# Recognizing an arginine-rich site on an HxlR-type protein

A surface rich in arginine poses a double problem. Each arginine ends in a positive charge that is costly to take out of water, yet its flat tip and long stem also offer room for packing. The target here, an HTH hxlR-type domain-containing protein, mixes such side chains with small polar and aromatic ones across helices, strands and loops.

Target sequence: MARDDTAWTDPGCPVARTIDVVGDRWSLLIVRDAMDGARSFTDFQQRTGIARNILADRLRKLTGHGLLAQIDAPSGRRKLYTLTEAGKDLFPVIVTLRQWGERHAFEPGEPHSVLVDAAGAPVPDLRPTAADGSPLTSDTTSVQRPA

The starting binder is a 94-residue minibinder with no reliably predicted position on the target.

Starting sequence: ETKEEKNAAKMLIYLLGKYGVPFSLDIEYEDLLNVVYDMIEHDPDEMAKVLYGVESDFLKNKDDFVEEYGEESVELLTKALKELMEILEKVLNN

Modelled complex:
Amino acid sequence: MARDDTAWTDPGCPVARTIDVVGDRWSLLIVRDAMDGARSFTDFQQRTGIARNILADRLRKLTGHGLLAQIDAPSGRRKLYTLTEAGKDLFPVIVTLRQWGERHAFEPGEPHSVLVDAAGAPVPDLRPTAADGSPLTSDTTSVQRPA
Amino acid sequence: ETKEEKNAAKMLIYLLGKYGVPFSLDIEYEDLLNVVYDMIEHDPDEMAKVLYGVESDFLKNKDDFVEEYGEESVELLTKALKELMEILEKVLNN
Repeated sequence: MARDDTAWTDPGCPVARTIDVVGDRWSLLIVRDAMDGARSFTDFQQRTGIARNILADRLRKLTGHGLLAQIDAPSGRRKLYTLTEAGKDLFPVIVTLRQWGERHAFEPGEPHSVLVDAAGAPVPDLRPTAADGSPLTSDTTSVQRPA
Repeated sequence: ETKEEKNAAKMLIYLLGKYGVPFSLDIEYEDLLNVVYDMIEHDPDEMAKVLYGVESDFLKNKDDFVEEYGEESVELLTKALKELMEILEKVLNN
């Protein structure tokens, strides 16, 4: 039985709800690796280095929140993990995390991985824009809470 | 997780630990089994050494496990070990 973990930190805030689901140290890295083709427990463990108990718990939580689905391996006994549509929708989040990290978490000239499209071109920056195409910033936006 | 599953996990974690495959007790039984199945597929030769030892020690101490954890819990682990050993033999023979 999956653990019931539905108490929201800030129930009216989509950002807070997202963090309640994937805001631990490992969840978004697991999602990243699932996007890169990781499917088995060992795939995730080798790529992330997460201790077995922690990884098992995180995979269970991501499955319980509907970001991963467990499926049977062709051999029939072990479980594999695949992204759901909700899990796949985290791709723009992964892209913007990458963009922030590239700008702020590397020394000048320090090498890092590059996200490329099918033609090998770097993926352009993802930035919020208004309907007229002009850029939006935190200075030009506000949050409206429900009544 | 049932009481029987929790007890089966305790027995399996104890036995796996004796053969160099440690877990802490906060893993759920279903997750524990899934990890062991995945380890069999990844490294069947190493897991053969581990699981033959685990099965031997389980059978040797079965009466003590029944006394401590009850027959229902021991039956659950017996079934699980049988399935694990079947998968191990299948993988080793491929």

All structures and outcomes here come from computation, not from measurement.

## Round 1: S24G and I87D

With S24G and I87D, the binder's predicted grip tightens greatly. A defined complex emerges, in which loop residue G24 grazes target N53, and D87 in helix 4 grazes target G76 and R77. Glycine may free the loop, and aspartate may complement the arginine, but these light contacts cannot apportion the credit. Both mutations enter the running best.

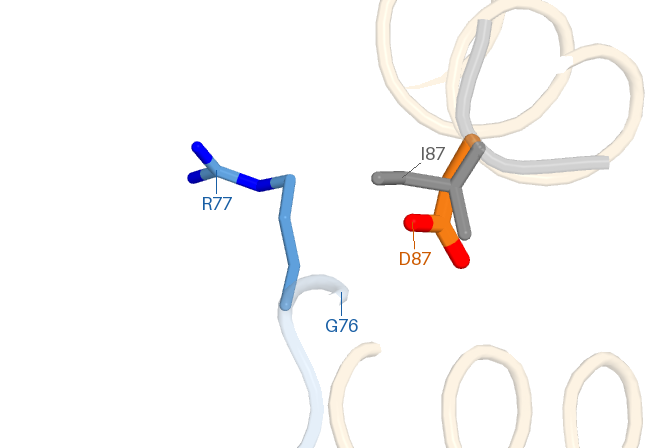
Binder I87D beside target G76 and R77, with the old side chain gray, the new one orange and target residues blue. Only one of the repeated predictions is pictured each time, with dashes for its possible hydrogen bonds; the description keeps to bonds found in a majority of the models.

## Round 2: F23L and Y37R

In brief, the prediction for F23L with Y37R is far worse. In the running best, loop residue F23 rests against target R52, while Y37 in helix 2 lies against target R77 and R78 and hydrogen-bonds to R77. The variant has no dependable placement and is discarded. Aromatic rings suit arginine, so losing either could matter.

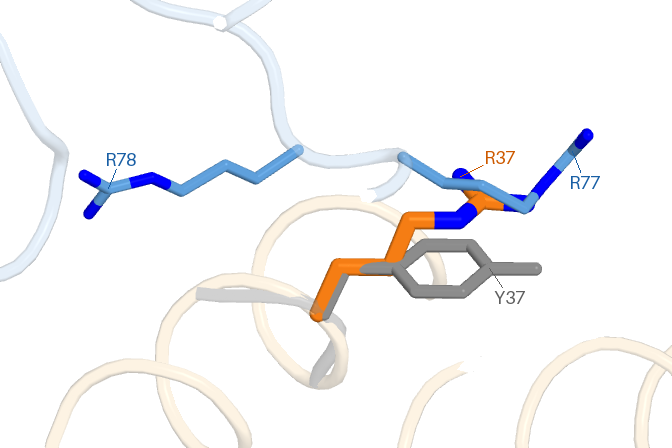
Binder Y37R near target R77 and R78, with the variant overlaid on the earlier design's pose.

## Round 3: E67K

The E67K variant is predicted to associate more readily than the running best. Neither residue at this helix 3 position keeps contact with the target, and binder H42 loses a hydrogen bond to target Q46. The contacts do not explain the gain, but K67 is carried forward.

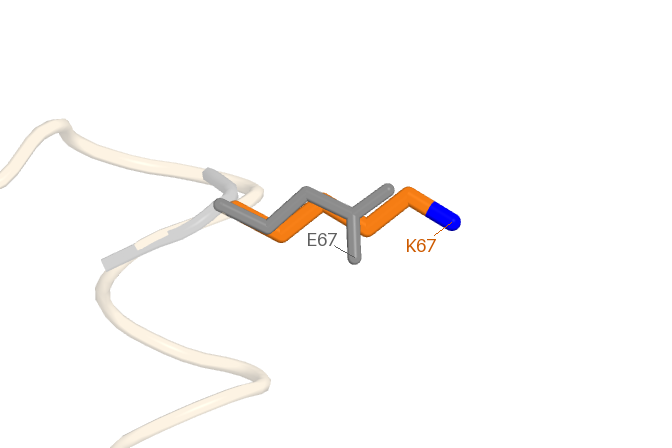
Binder E67K, with no target residue close enough to draw.

## Round 4: H42Y

The modelled grip of the H42Y variant neither tightens nor loosens appreciably. Both rings at this helix 2 position rest on target T42. Tyrosine trades a hydrogen bond to target R78 for bonding and packing with target Q46. Losses elsewhere, including the bond from binder N34 to the target's K79 backbone, may offset any benefit. H42 stays.

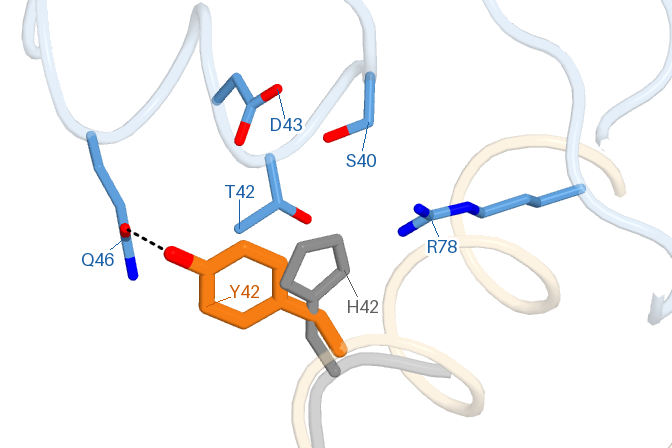
Binder H42Y among target S40, T42, D43, Q46 and R78.

## Round 5: E28D and N34I

In a word, the prediction for E28D with N34I is worse. Loop position 28 moves from packing against target R60 to a salt bridge with it. In helix 2, isoleucine still touches target K79 but cannot reproduce asparagine's hydrogen bond to its backbone. That loss may outweigh the new bridge, and neither mutation is kept.

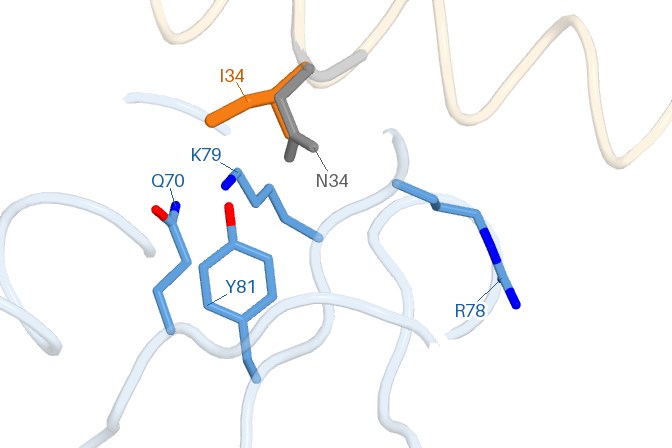
Binder N34I near target Q70, R78, K79 and Y81.

## Round 6: N34K and E83M

The variant with N34K and E83M is expected to associate far less readily. No reliable complex remains, and the pair is dropped. Previously, N34 bonds to the target's K79 backbone and E83 in helix 4 forms a salt bridge with target R77. Adding a positive charge and removing a negative one plausibly both disfavor this basic patch.

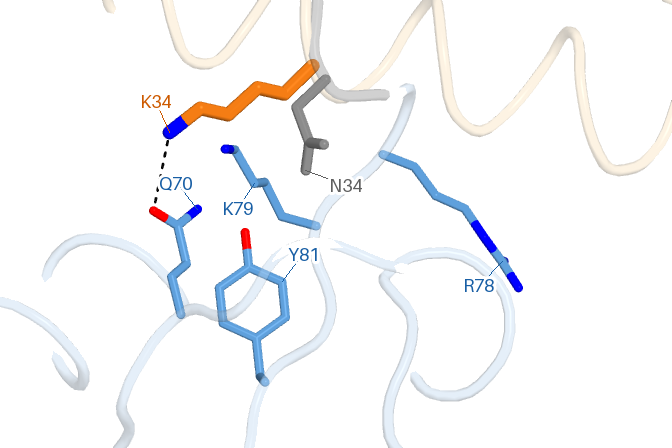
Binder N34K near target Q70, R78, K79 and Y81.

## Round 7: E28L and Y37R

With E28L and Y37R, the predicted grip loosens. Position 28 still meets target R60, position 37 still meets target R77 and R78, and binder D87 gains a salt bridge to R77. Repulsion between R37 and the target arginines would fit both this result and round 2, although neither isolates it. The running best stands.

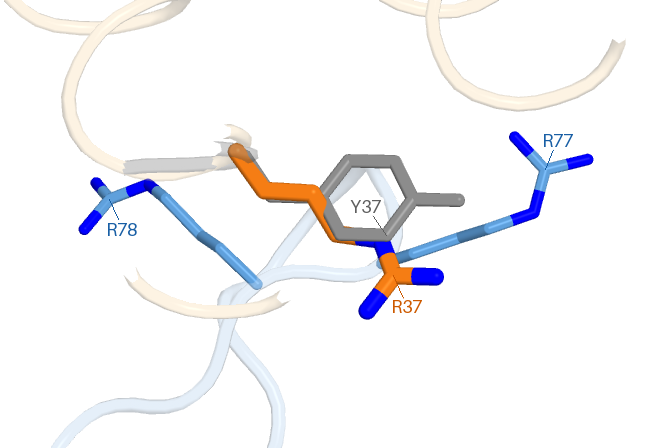
Binder Y37R beside target R77 and R78.

## Round 8: V21H, D26E, I27V and N34A

The computed verdict on V21H, D26E, I27V and N34A is far worse. Loop positions 21 and 26 remain marginal to target R52 and N53, respectively, while position 27 shifts from target A56 to N53. Binder G24 loses its backbone hydrogen bond to N53, and A34 only brushes target K79. Although binder D31 gains packing against target R60, both loop and helix seem less well anchored. The set is discarded.

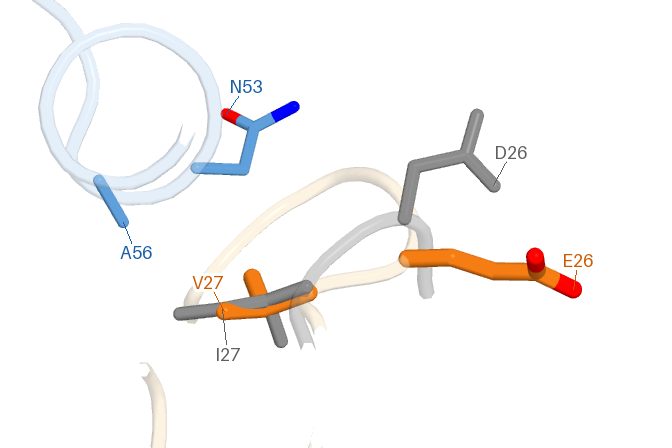
Binder I27V and D26E beside target N53 and A56.

## Round 9: L25E and N34E

The variant with L25E and N34E is predicted to associate less readily. Loop position 25 loses its faint contact with target N53. E34 still lies against target K79 but hydrogen-bonds to target Q70, perhaps a poor substitute for the K79 backbone. Neither mutation is retained.

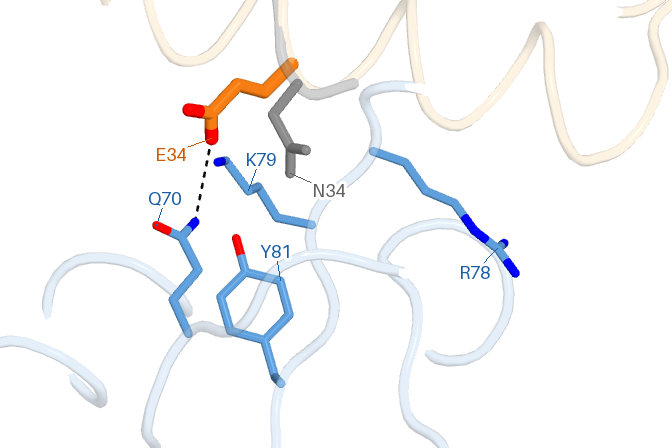
Binder N34E near target Q70, R78, K79 and Y81.

## Round 10: V35A and D38T

With V35A and D38T, the modelled grip loosens sharply. Both original helix 2 residues press against target F41. D38 also hydrogen-bonds to the backbone and side chain of target T42 and pairs with the charge of target R78. Threonine lacks the carboxylate and alanine offers less bulk, which may explain why the variant cannot be placed reliably. It is dropped.

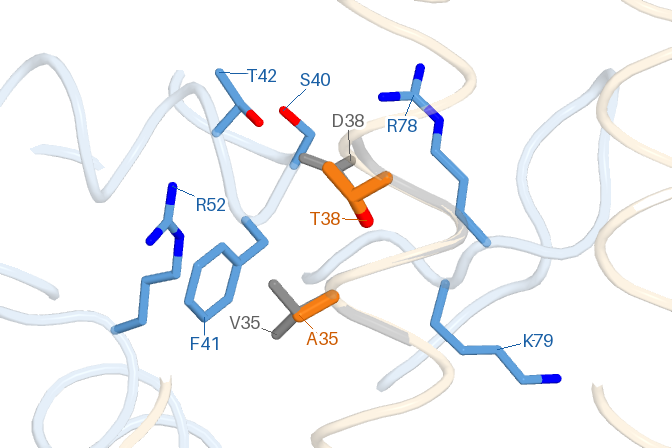
Binder D38T and V35A, overlaid on the earlier design's pose, near target S40, F41, T42, R52, R78 and K79.

## Round 11: V35I and D43Q

One word sums up the prediction for V35I with D43Q: better. Isoleucine keeps the contact with target F41 and may fill the space more fully, while binder loop position 43 has no lasting contact before or after. Binder D87 also gains packing with target G76 and a salt bridge to R77. Both mutations are kept, their separate shares unknown.

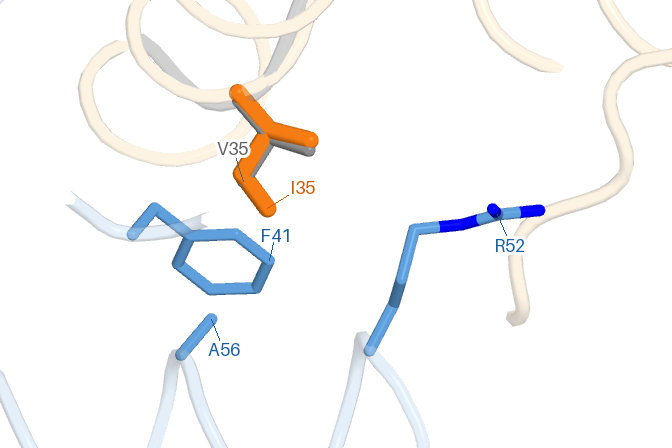
Binder V35I beside target F41, R52 and A56.

## Round 12: E1S, A9K, P22D and E75K

The variant with E1S, A9K, P22D and E75K is expected to associate more readily. Positions 1, 9 and 75, at the chain's start and in helices 1 and 4, make no persistent target contact. Loop position 22 keeps its backbone hydrogen bond to target R52, and binder D87 loses its packing with target G76. D22 may attract R52, but the contacts leave the gain unexplained. All four mutations advance.

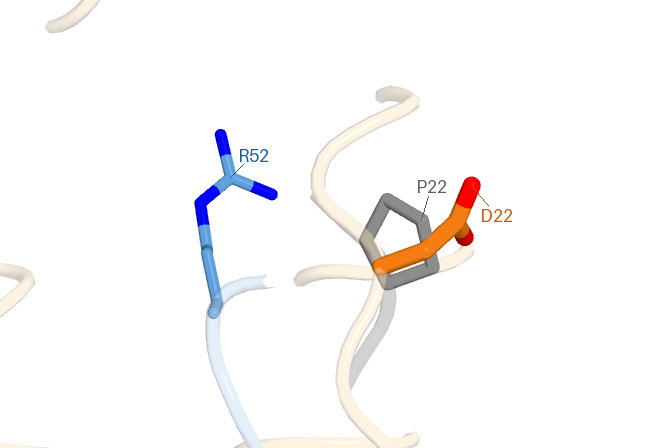
Binder P22D beside target R52.

## Round 13: E28K and I35V

With E28K and I35V, the predicted grip stays about the same. The two positions still meet target R60 and F41, respectively, and binder E30 gains packing against R60. Either both changes are tolerated or their effects cancel, which cautions against crediting isoleucine alone for round 11. E28 and I35 remain.

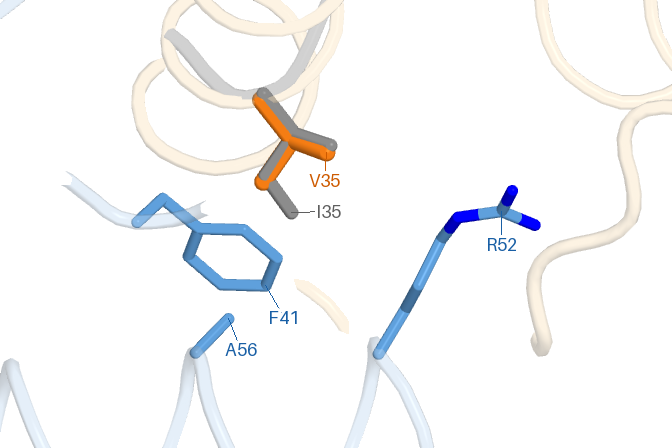
Binder I35V beside target F41, R52 and A56.

## Round 14: D26A, E30Q, N34M and E83V

In short, D26A, E30Q, N34M and E83V together are predicted to be far worse. The mutated positions lose, in order, a hydrogen bond to target N53, a salt bridge to R60, the bond to the K79 backbone and a main-chain bond to R77. M34 and V83 still provide packing, but binder D22, E41 and E86 lose polar contacts too. Packing apparently cannot replace this network, and the set is rejected.

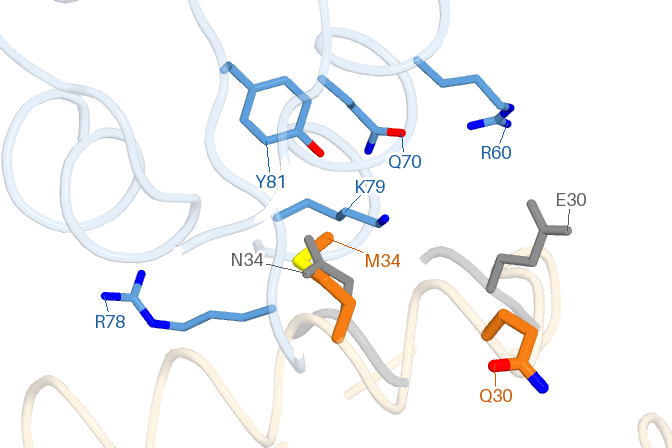
Binder N34M and E30Q near target R60, Q70, R78, K79 and Y81.

## Round 15: E28Y and N34S

The variant with E28Y and N34S is modelled to associate less readily. Y28 still rests on target R60, and S34 keeps the bond to the target's K79 backbone but loses the packing there. Binder Y37 and H42 gain hydrogen bonds, while E41, E83 and E86 lose polar links to target S75 or R77. The shorter serine may shift how the binder sits, though Y28 could contribute. Neither is kept.

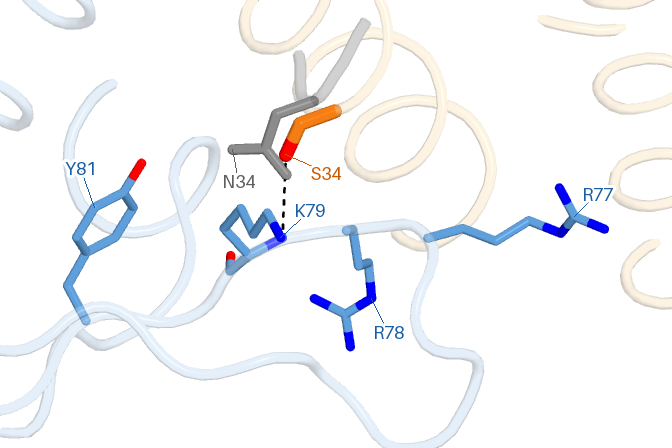
Binder N34S near target R77, R78, K79 and Y81.

## What the target favors

The best design is that of round 12, carrying E1S, A9K, P22D, S24G, V35I, D43Q, E67K, E75K and I87D. Its interface is confidently modelled, and it is predicted to bind far better than the start.

Final sequence: STKEEKNAKKMLIYLLGKYGVDFGLDIEYEDLLNIVYDMIEHQPDEMAKVLYGVESDFLKNKDDFVKEYGEESVKLLTKALKELMEDLEKVLNN

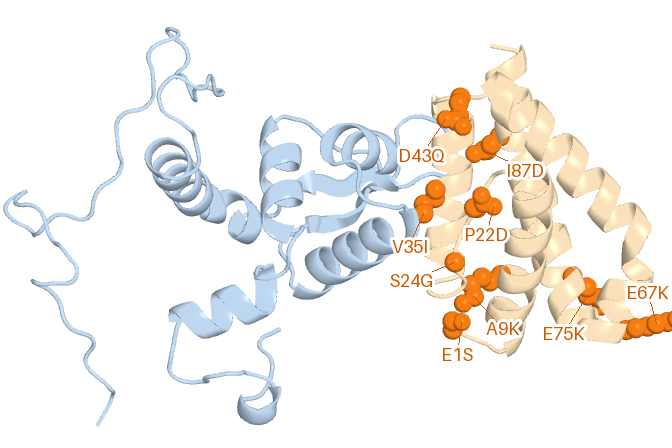
The final complex, with the target pale blue, the binder pale orange and side chains that differ from the start as orange spheres.

The predictions favor an interface centered on binder helix 2. It places a branched hydrophobic residue at 35 against target F41, tyrosine at 37 against R77 and R78, and aspartate at 38 to engage T42 and R78. At 34, only asparagine among the residues tried both packs against target K79 and bonds to its backbone. Every replacement fares worse, though always alongside other mutations.

Around this core, the favored design meets target R60 with acidic E30 and D31, and target R77 with E83, E86 and D87. Its loop offers the D22 backbone and F23 ring to target R52, and hydrogen bonds from G24 and D26 to target N53. The predictions argue against positive charge at binder positions 34 or 37, against paring down 35 and 38 together, and against trading the polar network for hydrophobic contact alone.